The target is the UPF0122 protein FYJ64_05085 from Eubacteriales.

Target sequence: MNEIAKESLLFDFYGSLLTDKKRRVMELYHEEDLSLAEIAENFGISRAAVHDSLKSAERQLAEYERKLGMVAHMTALRSTCGQALGVVAELAEDCGENPLMQKKLAELRKLLGELERA

Starting binder sequence: MLSPEERRRFLEERYRWFYNRRRYRIRKYLKVKDEEGPEAREQAAAYLQLIEWAEQQMERTRRLL

Co-folded model of the target and the binder:
Amino acid sequence: MNEIAKESLLFDFYGSLLTDKKRRVMELYHEEDLSLAEIAENFGISRAAVHDSLKSAERQLAEYERKLGMVAHMTALRSTCGQALGVVAELAEDCGENPLMQKKLAELRKLLGELERA
Amino acid sequence: MLSPEERRRFLEERYRWFYNRRRYRIRKYLKVKDEEGPEAREQAAAYLQLIEWAEQQMERTRRLL
């Protein structure tokens, strides 16, 4: 999984557990593209303090994931569903114009899609 | 146990959280979508995936409201 995607998902799952200030610093840096200096001006603190706040927030998010594993679980679920959908697609191609088989594969495809999005 | 009003407020905040996350991910995607090379393509794909995830969370939250 791409590092950008992993860090973004950690923030999705656990960002609400951060203090308001840490969460805002994370948002300004990662999503608003402010520099450390710009963030420091906004909060009236040193650039080093902003950097420390970012590192502390990132460490907290990683610790929550280590304990709860919600990102890992979602990633594994989506990976398994994707592989299953690939097998369904292969079977749909291999069974040709068998109407009963095509109907069952369409039903299975729908169920896997629902599971992936649950 | 949350009151109905507290539950609604929580869900509205959660919806807004993912709405803002989606908005920022769209902006990031637009910055890289026209760049060439395998790294730019990987980043664009990652942001599209993150946009879809945020949309799914907004829909799940909306259905609970």

All structures and binding outcomes described here are computed predictions, not measurements.

Round 1 tests Arg21→Ser + Lys31→Gln in the first helix of the starting binder, which has no reliable placement on the target. Predicted affinity decreases, and the starting design is kept. The variant cannot be placed either, so contacts do not explain the difference.

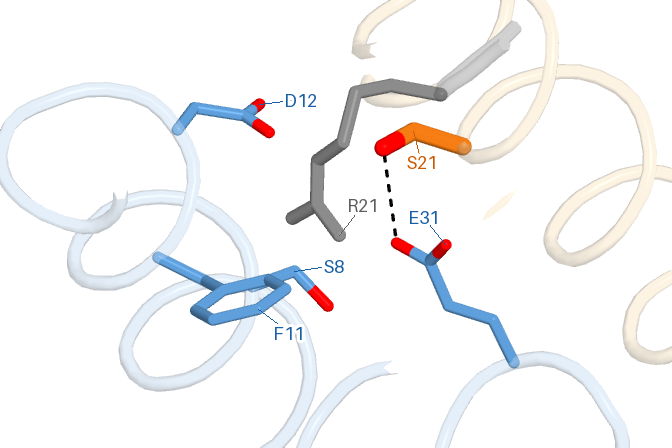
Arg21→Ser near target Ser8, Phe11, Asp12 and Glu31, with the old side chain gray, the new one orange and target residues blue. In every panel, a dashed line is a polar contact in that particular model; a bond that most other predictions lack is treated as absent in the text.

Round 2 makes Ala46→Thr + Arg60→Lys in the second helix, where neither old residue has dependable contacts. Predicted affinity increases greatly, and this becomes the best design so far. The binder now docks in a defined position: Thr46 hydrogen-bonds to target Asn2 and packs against Ile4 and Ala5, while Lys60 grazes target Arg117 and Ala118. Threonine's hydroxyl and methyl plausibly suit this mixed polar and nonpolar patch, although neither mutation is tested alone.

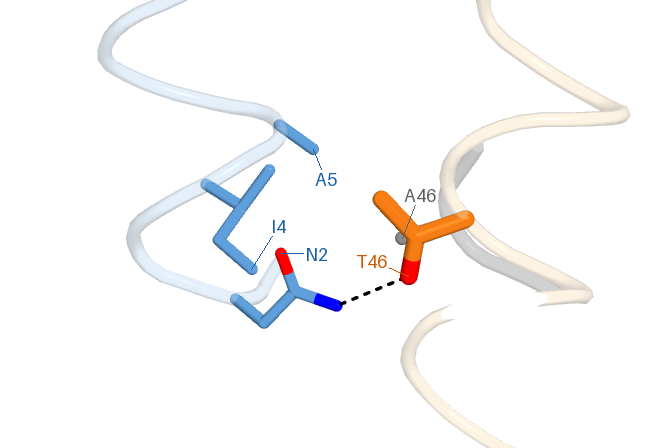
Ala46→Thr with target Asn2, Ile4 and Ala5.

In round 3, Glu42→Thr + Thr46→Ser alters a residue that brushes target Asn2 and the threonine that contacts Asn2, Ile4 and Ala5. The pair is predicted to impair binding. Thr42 still brushes Asn2 and Ser46 keeps the hydrogen bond, but its packing against Ile4 and Ala5 disappears, pointing to the missing methyl group.

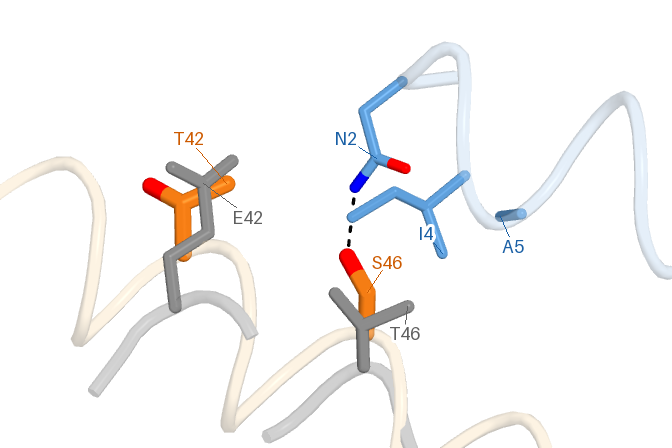
Thr46→Ser + Glu42→Thr with target Asn2, Ile4 and Ala5.

Round 4 introduces Tyr47→Leu + Gln56→Phe. Tyr47 rests against target Ile4, and Gln56 hydrogen-bonds to target Arg78. The predicted effect is strongly negative, and the binder loses its defined placement. Phenylalanine cannot accept that hydrogen bond, and leucine may cover Ile4 less well than a ring; either could be responsible.

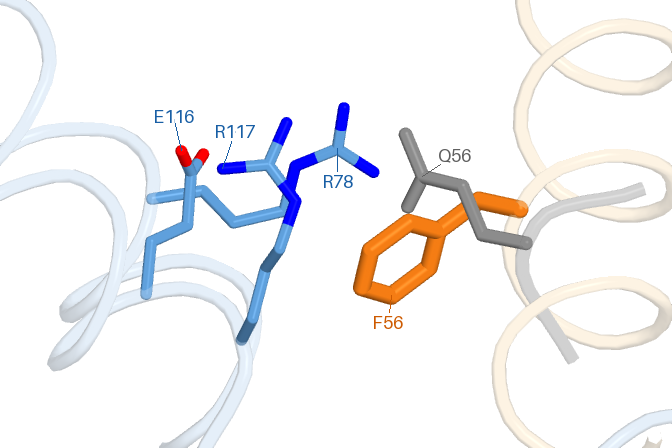
Gln56→Phe with target Arg78, Glu116 and Arg117.

Round 5, Tyr47→Phe + Lys60→His, changes the ring on target Ile4 and the lysine at the edge of target Arg117 and Ala118. Predicted binding is reduced. Phe47 still lies against Ile4, whereas His60 makes no lasting contact. The tyrosine hydroxyl or the lysine's reach may matter, but these small differences offer no clear explanation.

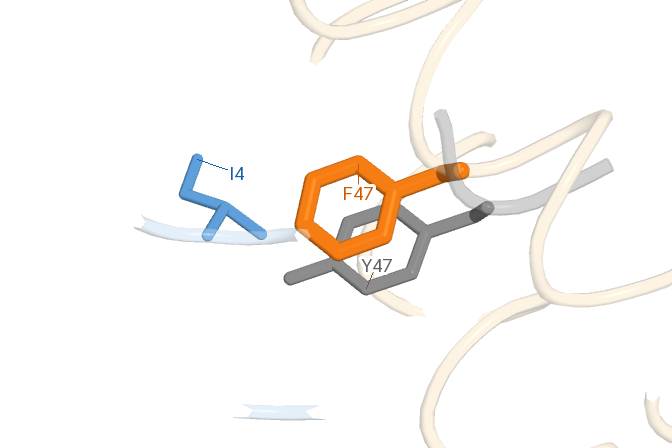
Tyr47→Phe with target Ile4.

Round 6 combines Tyr24→Lys + Lys28→Tyr + Gln56→Tyr. Tyr24 lies against target Glu31 and Glu32. Lys28 hydrogen-bonds to the backbone of target His30, packs on Glu31 and forms a salt bridge with Asp33, while Gln56 bonds to target Arg78. Predicted affinity decreases sharply, with no reliable docking. Removing a packing ring, a charge pair and a polar amide together probably disrupts both helices' contacts.

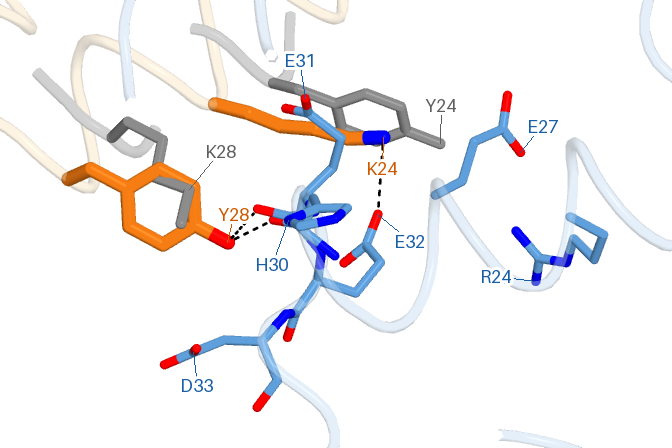
Tyr24→Lys + Lys28→Tyr with target His30, Glu31, Glu32 and Asp33.

Round 7 tests Met1→Gly + Tyr24→Phe. Met1 has no stable target contact, and Tyr24 covers target Glu31 and Glu32. Predicted binding is improved, and both mutations are carried forward. Gly1 stays clear of the target and Phe24 keeps the same packing, suggesting that the ring alone suffices against the glutamates' nonpolar stems. The contacts do not account for the gain itself.

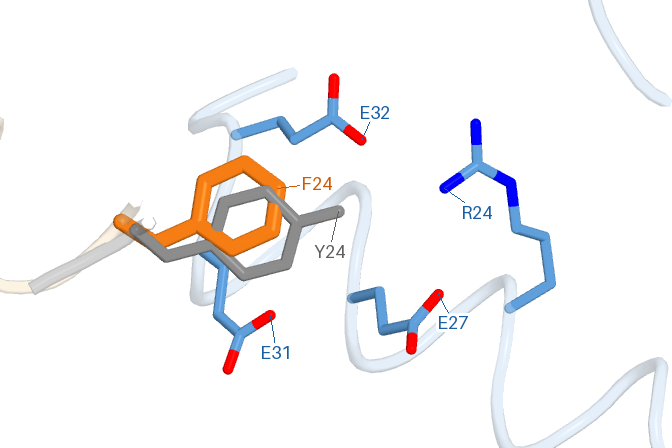
Tyr24→Phe with target Arg24, Glu27, Glu31 and Glu32.

Round 8 makes Asn20→Lys + Trp53→Phe + Leu65→Met. Of the old residues, only Trp53 steadily engages the target, packing against Leu9, Phe13, Met74 and Arg78 and hydrogen-bonding to Asp12. Predicted affinity increases, giving a new best design so far. Phe53 trades the hydrogen bond for packing on Asp12 and keeps the other contacts. Lys20 forms a salt bridge with target Glu27, despite the like charge of target Arg24 nearby, and Met65 makes no steady contact. The added charge pair, a better fit of the smaller ring, or both may contribute.

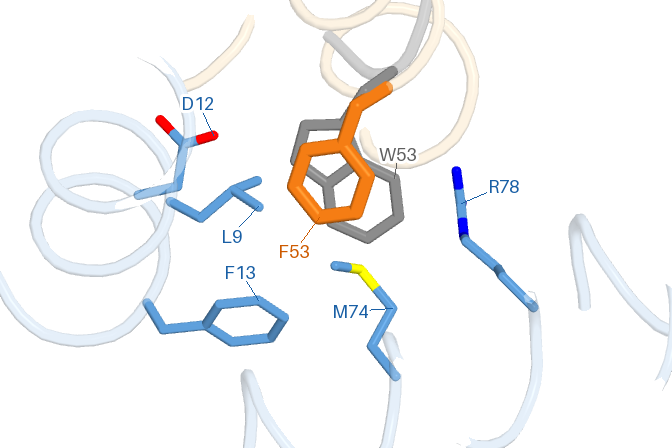
Trp53→Phe with target Leu9, Asp12, Phe13, Met74 and Arg78.

In round 9, Arg21→Glu + Arg25→Lys replaces two arginines in the first helix. Arg21 packs on target Phe11 and Glu31 and forms salt bridges with Glu27 and Glu31; Arg25 pairs with target Asp12. The change is predicted to impair binding severely, and no dependable complex emerges. Charge reversal beside two glutamates is the likelier cause, though the shorter Lys25 may also reach Asp12 poorly.

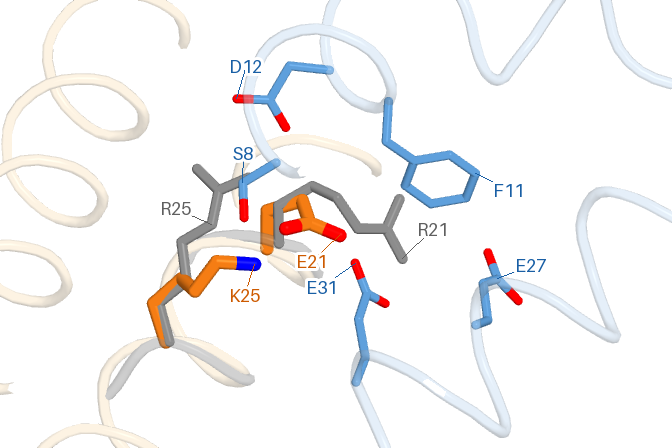
Arg21→Glu + Arg25→Lys, overlaid on the earlier design's pose, with target Phe11, Asp12, Glu27 and Glu31.

Round 10 introduces Phe18→Met + Lys20→Gln + Arg21→Met. Phe18 sits against target Asp12, Lys20 pairs with Glu27, and Arg21 contacts Phe11, Glu27 and Glu31. Predicted binding is greatly reduced, and the placement becomes uncertain. Methionine can mimic arginine's nonpolar stem but not its charge, so the acidic patch probably suffers from losing two positive partners.

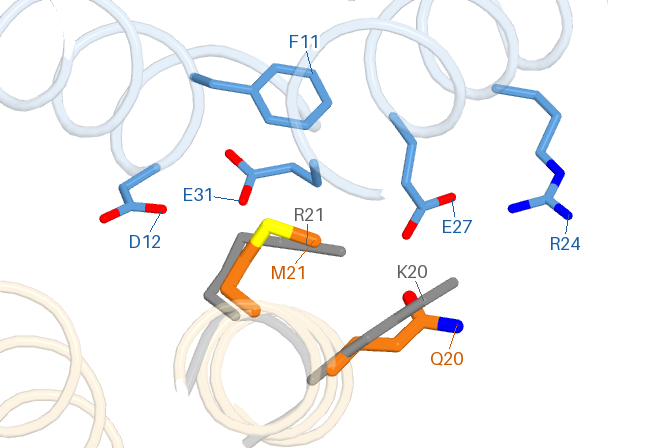
Arg21→Met + Lys20→Gln with target Phe11, Arg24, Glu27 and Glu31.

Round 11 tests Tyr19→Ala + Gln56→Glu. Tyr19 has no persistent target contact, while Gln56 hydrogen-bonds to target Arg78 and packs on Arg117. The predicted effect is positive, and both mutations are retained. Ala19 remains off the interface, and Glu56 forms a salt bridge with Arg78 while still touching Arg117. A negative charge between two arginines is the likely benefit, consistent with the poor predictions for both variants carrying a ring here.

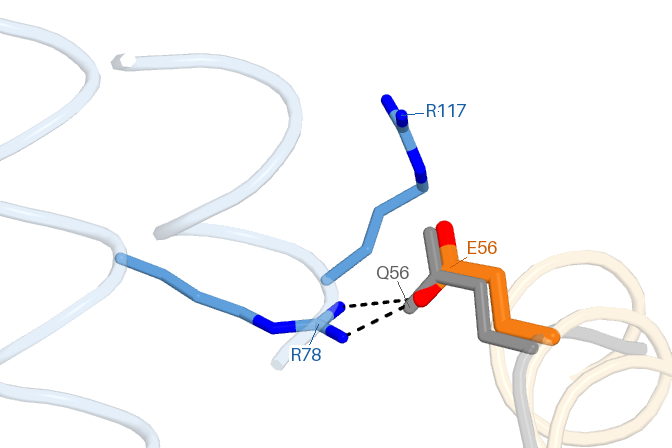
Gln56→Glu with target Arg78 and Arg117.

Round 12, Arg16→Glu + Arg27→Ala, replaces one arginine without steady target contacts and another that hydrogen-bonds to the backbone of target Glu31. Predicted binding is essentially unchanged, so the best design so far stands. Neither new residue holds a contact, suggesting that this backbone bond is dispensable.

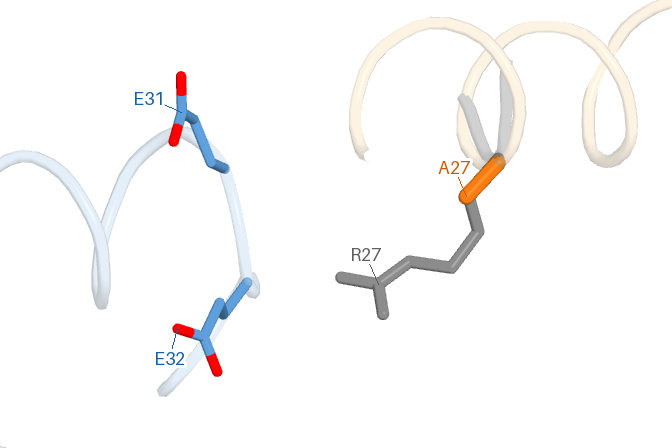
Arg27→Ala with target Glu31 and Glu32.

Round 13 makes Glu35→Leu + Gly37→Ser in the loop between the binder's helices, where neither residue engages the target. Predicted affinity stays about the same, and the pair is not adopted. The new residues also remain off the interface, which probably explains the tolerance.

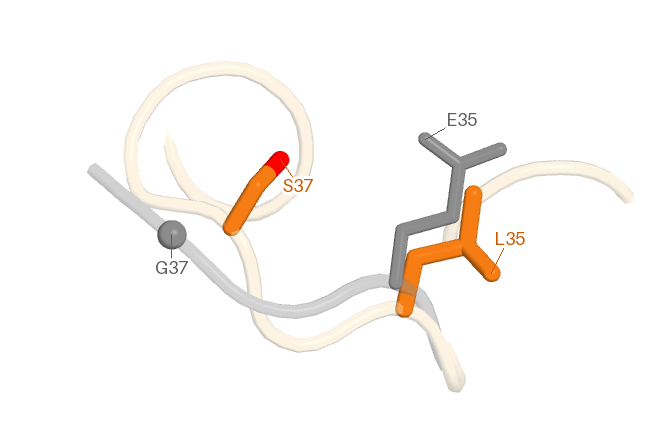
Glu35→Leu + Gly37→Ser, with no target residue close enough to draw.

In round 14, Lys20→Pro + Phe24→Gln changes the salt-bridge partner of target Glu27 and the ring over target Glu31 and Glu32. Predicted affinity decreases steeply. Pro20 makes no steady contact, Gln24 touches only Glu31, and binder Arg21 stops packing on Glu31, although binder Trp17 gains contact with target Ser16. Beyond these losses, proline probably distorts the first helix, since it lacks a backbone hydrogen-bond donor.

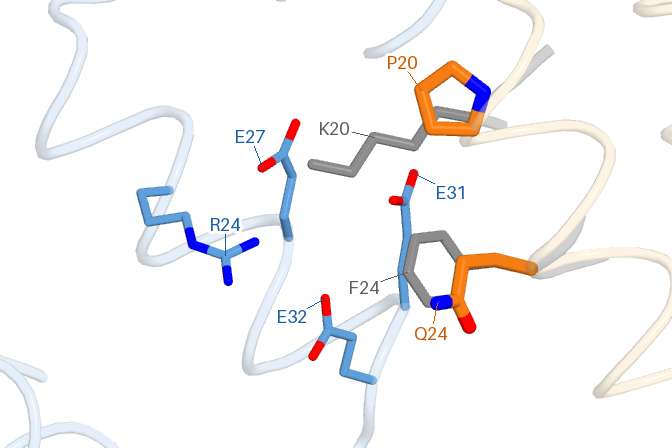
Phe24→Gln + Lys20→Pro with target Arg24, Glu27, Glu31 and Glu32.

Round 15 introduces Glu5→Ala + Gln49→Gly, one in each helix, at positions without lasting target contacts. The predicted effect is neutral, and neither is kept. Both positions stay out of contact. Binder Lys60 gains a hydrogen bond to the backbone of target Ala118, apparently with little net benefit.

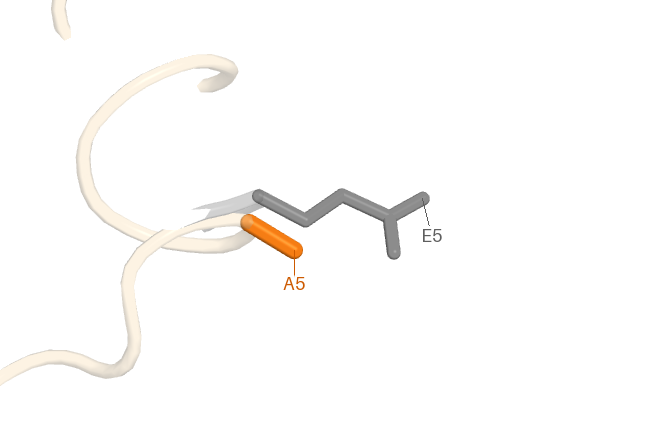
Glu5→Ala, with no target residue near enough to show.

Round 16 tests Lys28→Arg + Leu50→Arg. Lys28 contacts target His30, Glu31 and Asp33, and Leu50 nestles against target Ala5, Ser8 and Leu9. The pair is predicted to impair binding heavily, leaving no trustworthy placement. Forcing a long, charged side chain into Leu50's largely nonpolar site is the probable cause, though the bulkier Arg28 may also fit poorly.

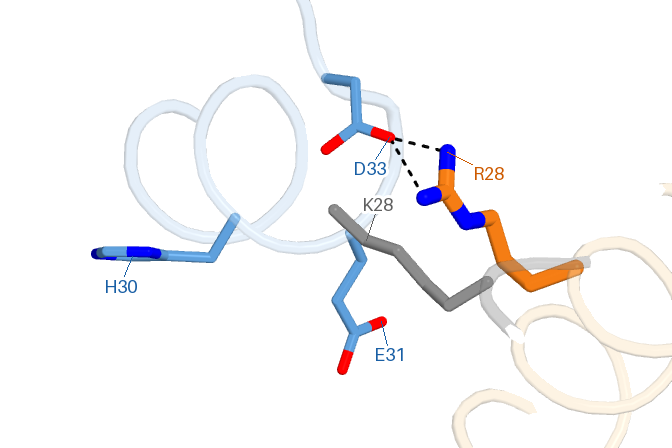
Lys28→Arg with target His30, Glu31 and Asp33.

Round 17 combines Arg16→Glu + Gly37→Ser + Glu52→Arg, none replacing a steady target contact. Predicted binding is effectively unchanged, and the set is left aside. Glu16 and Ser37 remain off the interface. Arg52 approaches the like-charged target Arg117 without evident cost, perhaps because both can move into solvent.

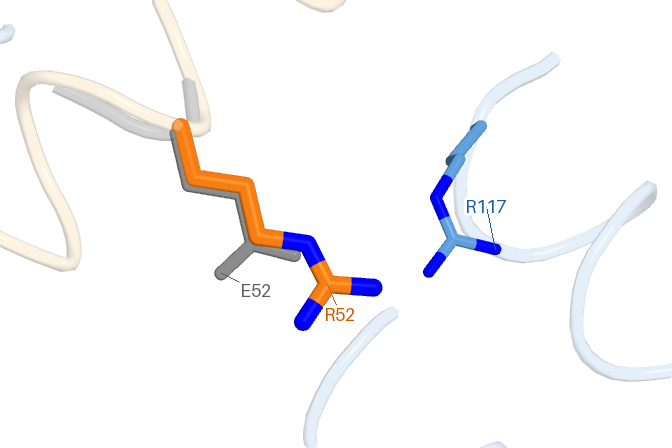
Glu52→Arg with target Arg117.

Round 18 makes Glu5→Ala + Glu13→Ala + Ala45→Arg at three helical positions that do not engage the target. Predicted affinity holds roughly level, so the best design so far remains. The new side chains form no stable contacts, and an added hydrogen bond from binder Glu42 to target Asn2 seems to count for little.

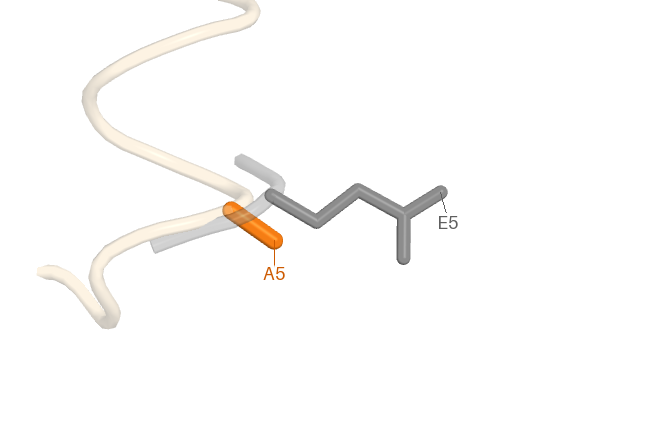
Glu5→Ala, too far from the target for any of its residues to be drawn.

Round 19 tests Arg21→Asn + Arg27→Lys. Arg21 contacts target Phe11, Glu27 and Glu31, and Arg27 bonds to the Glu31 backbone. Predicted binding is reduced. Asn21 still touches Phe11 and hydrogen-bonds to target Asp12 but loses both salt bridges, and Lys27 makes no steady contact. Elsewhere, binder Trp17 and Phe24 gain packing on target Ser16 and Glu27, respectively; Lys20 lies near target Arg23 instead of Arg24; and Phe53 loses target Arg78. Since alanine was tolerated at binder position 27, losing Arg21 is the likelier cause.

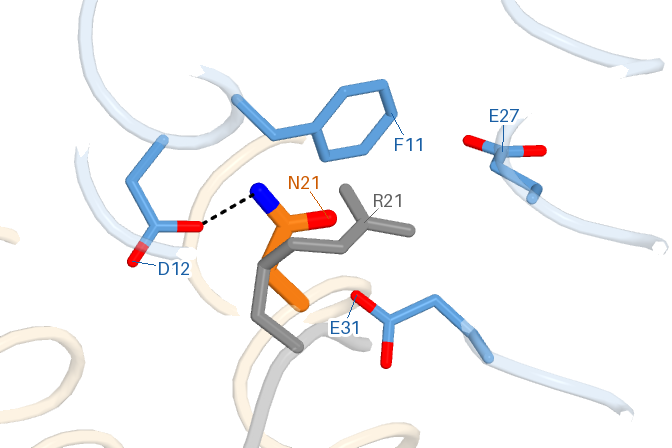
Arg21→Asn with target Phe11, Asp12, Glu27 and Glu31.

The overall best design comes from round 11 and carries Met1→Gly + Tyr19→Ala + Asn20→Lys + Tyr24→Phe + Ala46→Thr + Trp53→Phe + Gln56→Glu + Arg60→Lys + Leu65→Met. Its predicted binding is greatly improved over the start, and its interface is modelled with confidence.

Final binder sequence: GLSPEERRRFLEERYRWFAKRRRFRIRKYLKVKDEEGPEAREQAATYLQLIEFAEEQMEKTRRLM

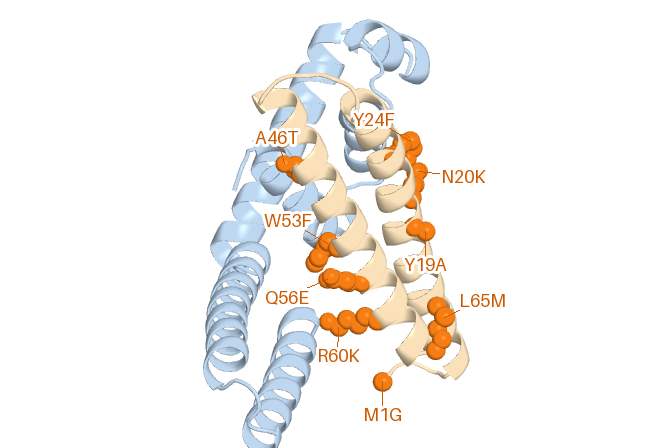
The final complex, with the target pale blue, the binder pale orange and side chains that differ from the start as orange spheres.

The predictions favor a binder whose first helix brings positive charge to the target's acidic residues: Lys20 and Arg21 to Glu27, Arg21 to Glu31, Arg25 to Asp12, and Lys28 and Lys31 to Asp33. Arg21 appears especially important, as every variant replacing it has lower predicted affinity. Aromatic rings accompany these charges, with Phe24 over target Glu31 and Glu32, Phe18 on Asp12, and the untested Trp17 against Phe11, Gly15 and Arg23.

On the second helix, the predictions favor mostly nonpolar packing with a polar anchor at each end. Thr46 offers a hydroxyl to target Asn2 and a methyl to Ile4 and Ala5, with Gln43 and Tyr47 also covering Ile4. Leu50 meets target Ala5, Ser8 and Leu9, Phe53 sits against Leu9, Phe13 and Met74, and acidic Glu56 pairs with Arg78.

The predictions argue against neutral or acidic residues at binder position 21, proline within the first helix, loss of the ring at 24, trimming Thr46, a charge at 50 and a ring at 56. Because mutations were always made in groups, these individual assignments remain inferences. Binder positions 5, 13, 16, 27, 35, 37, 45, 49 and 52 accept the tested substitutions with little change in predicted binding.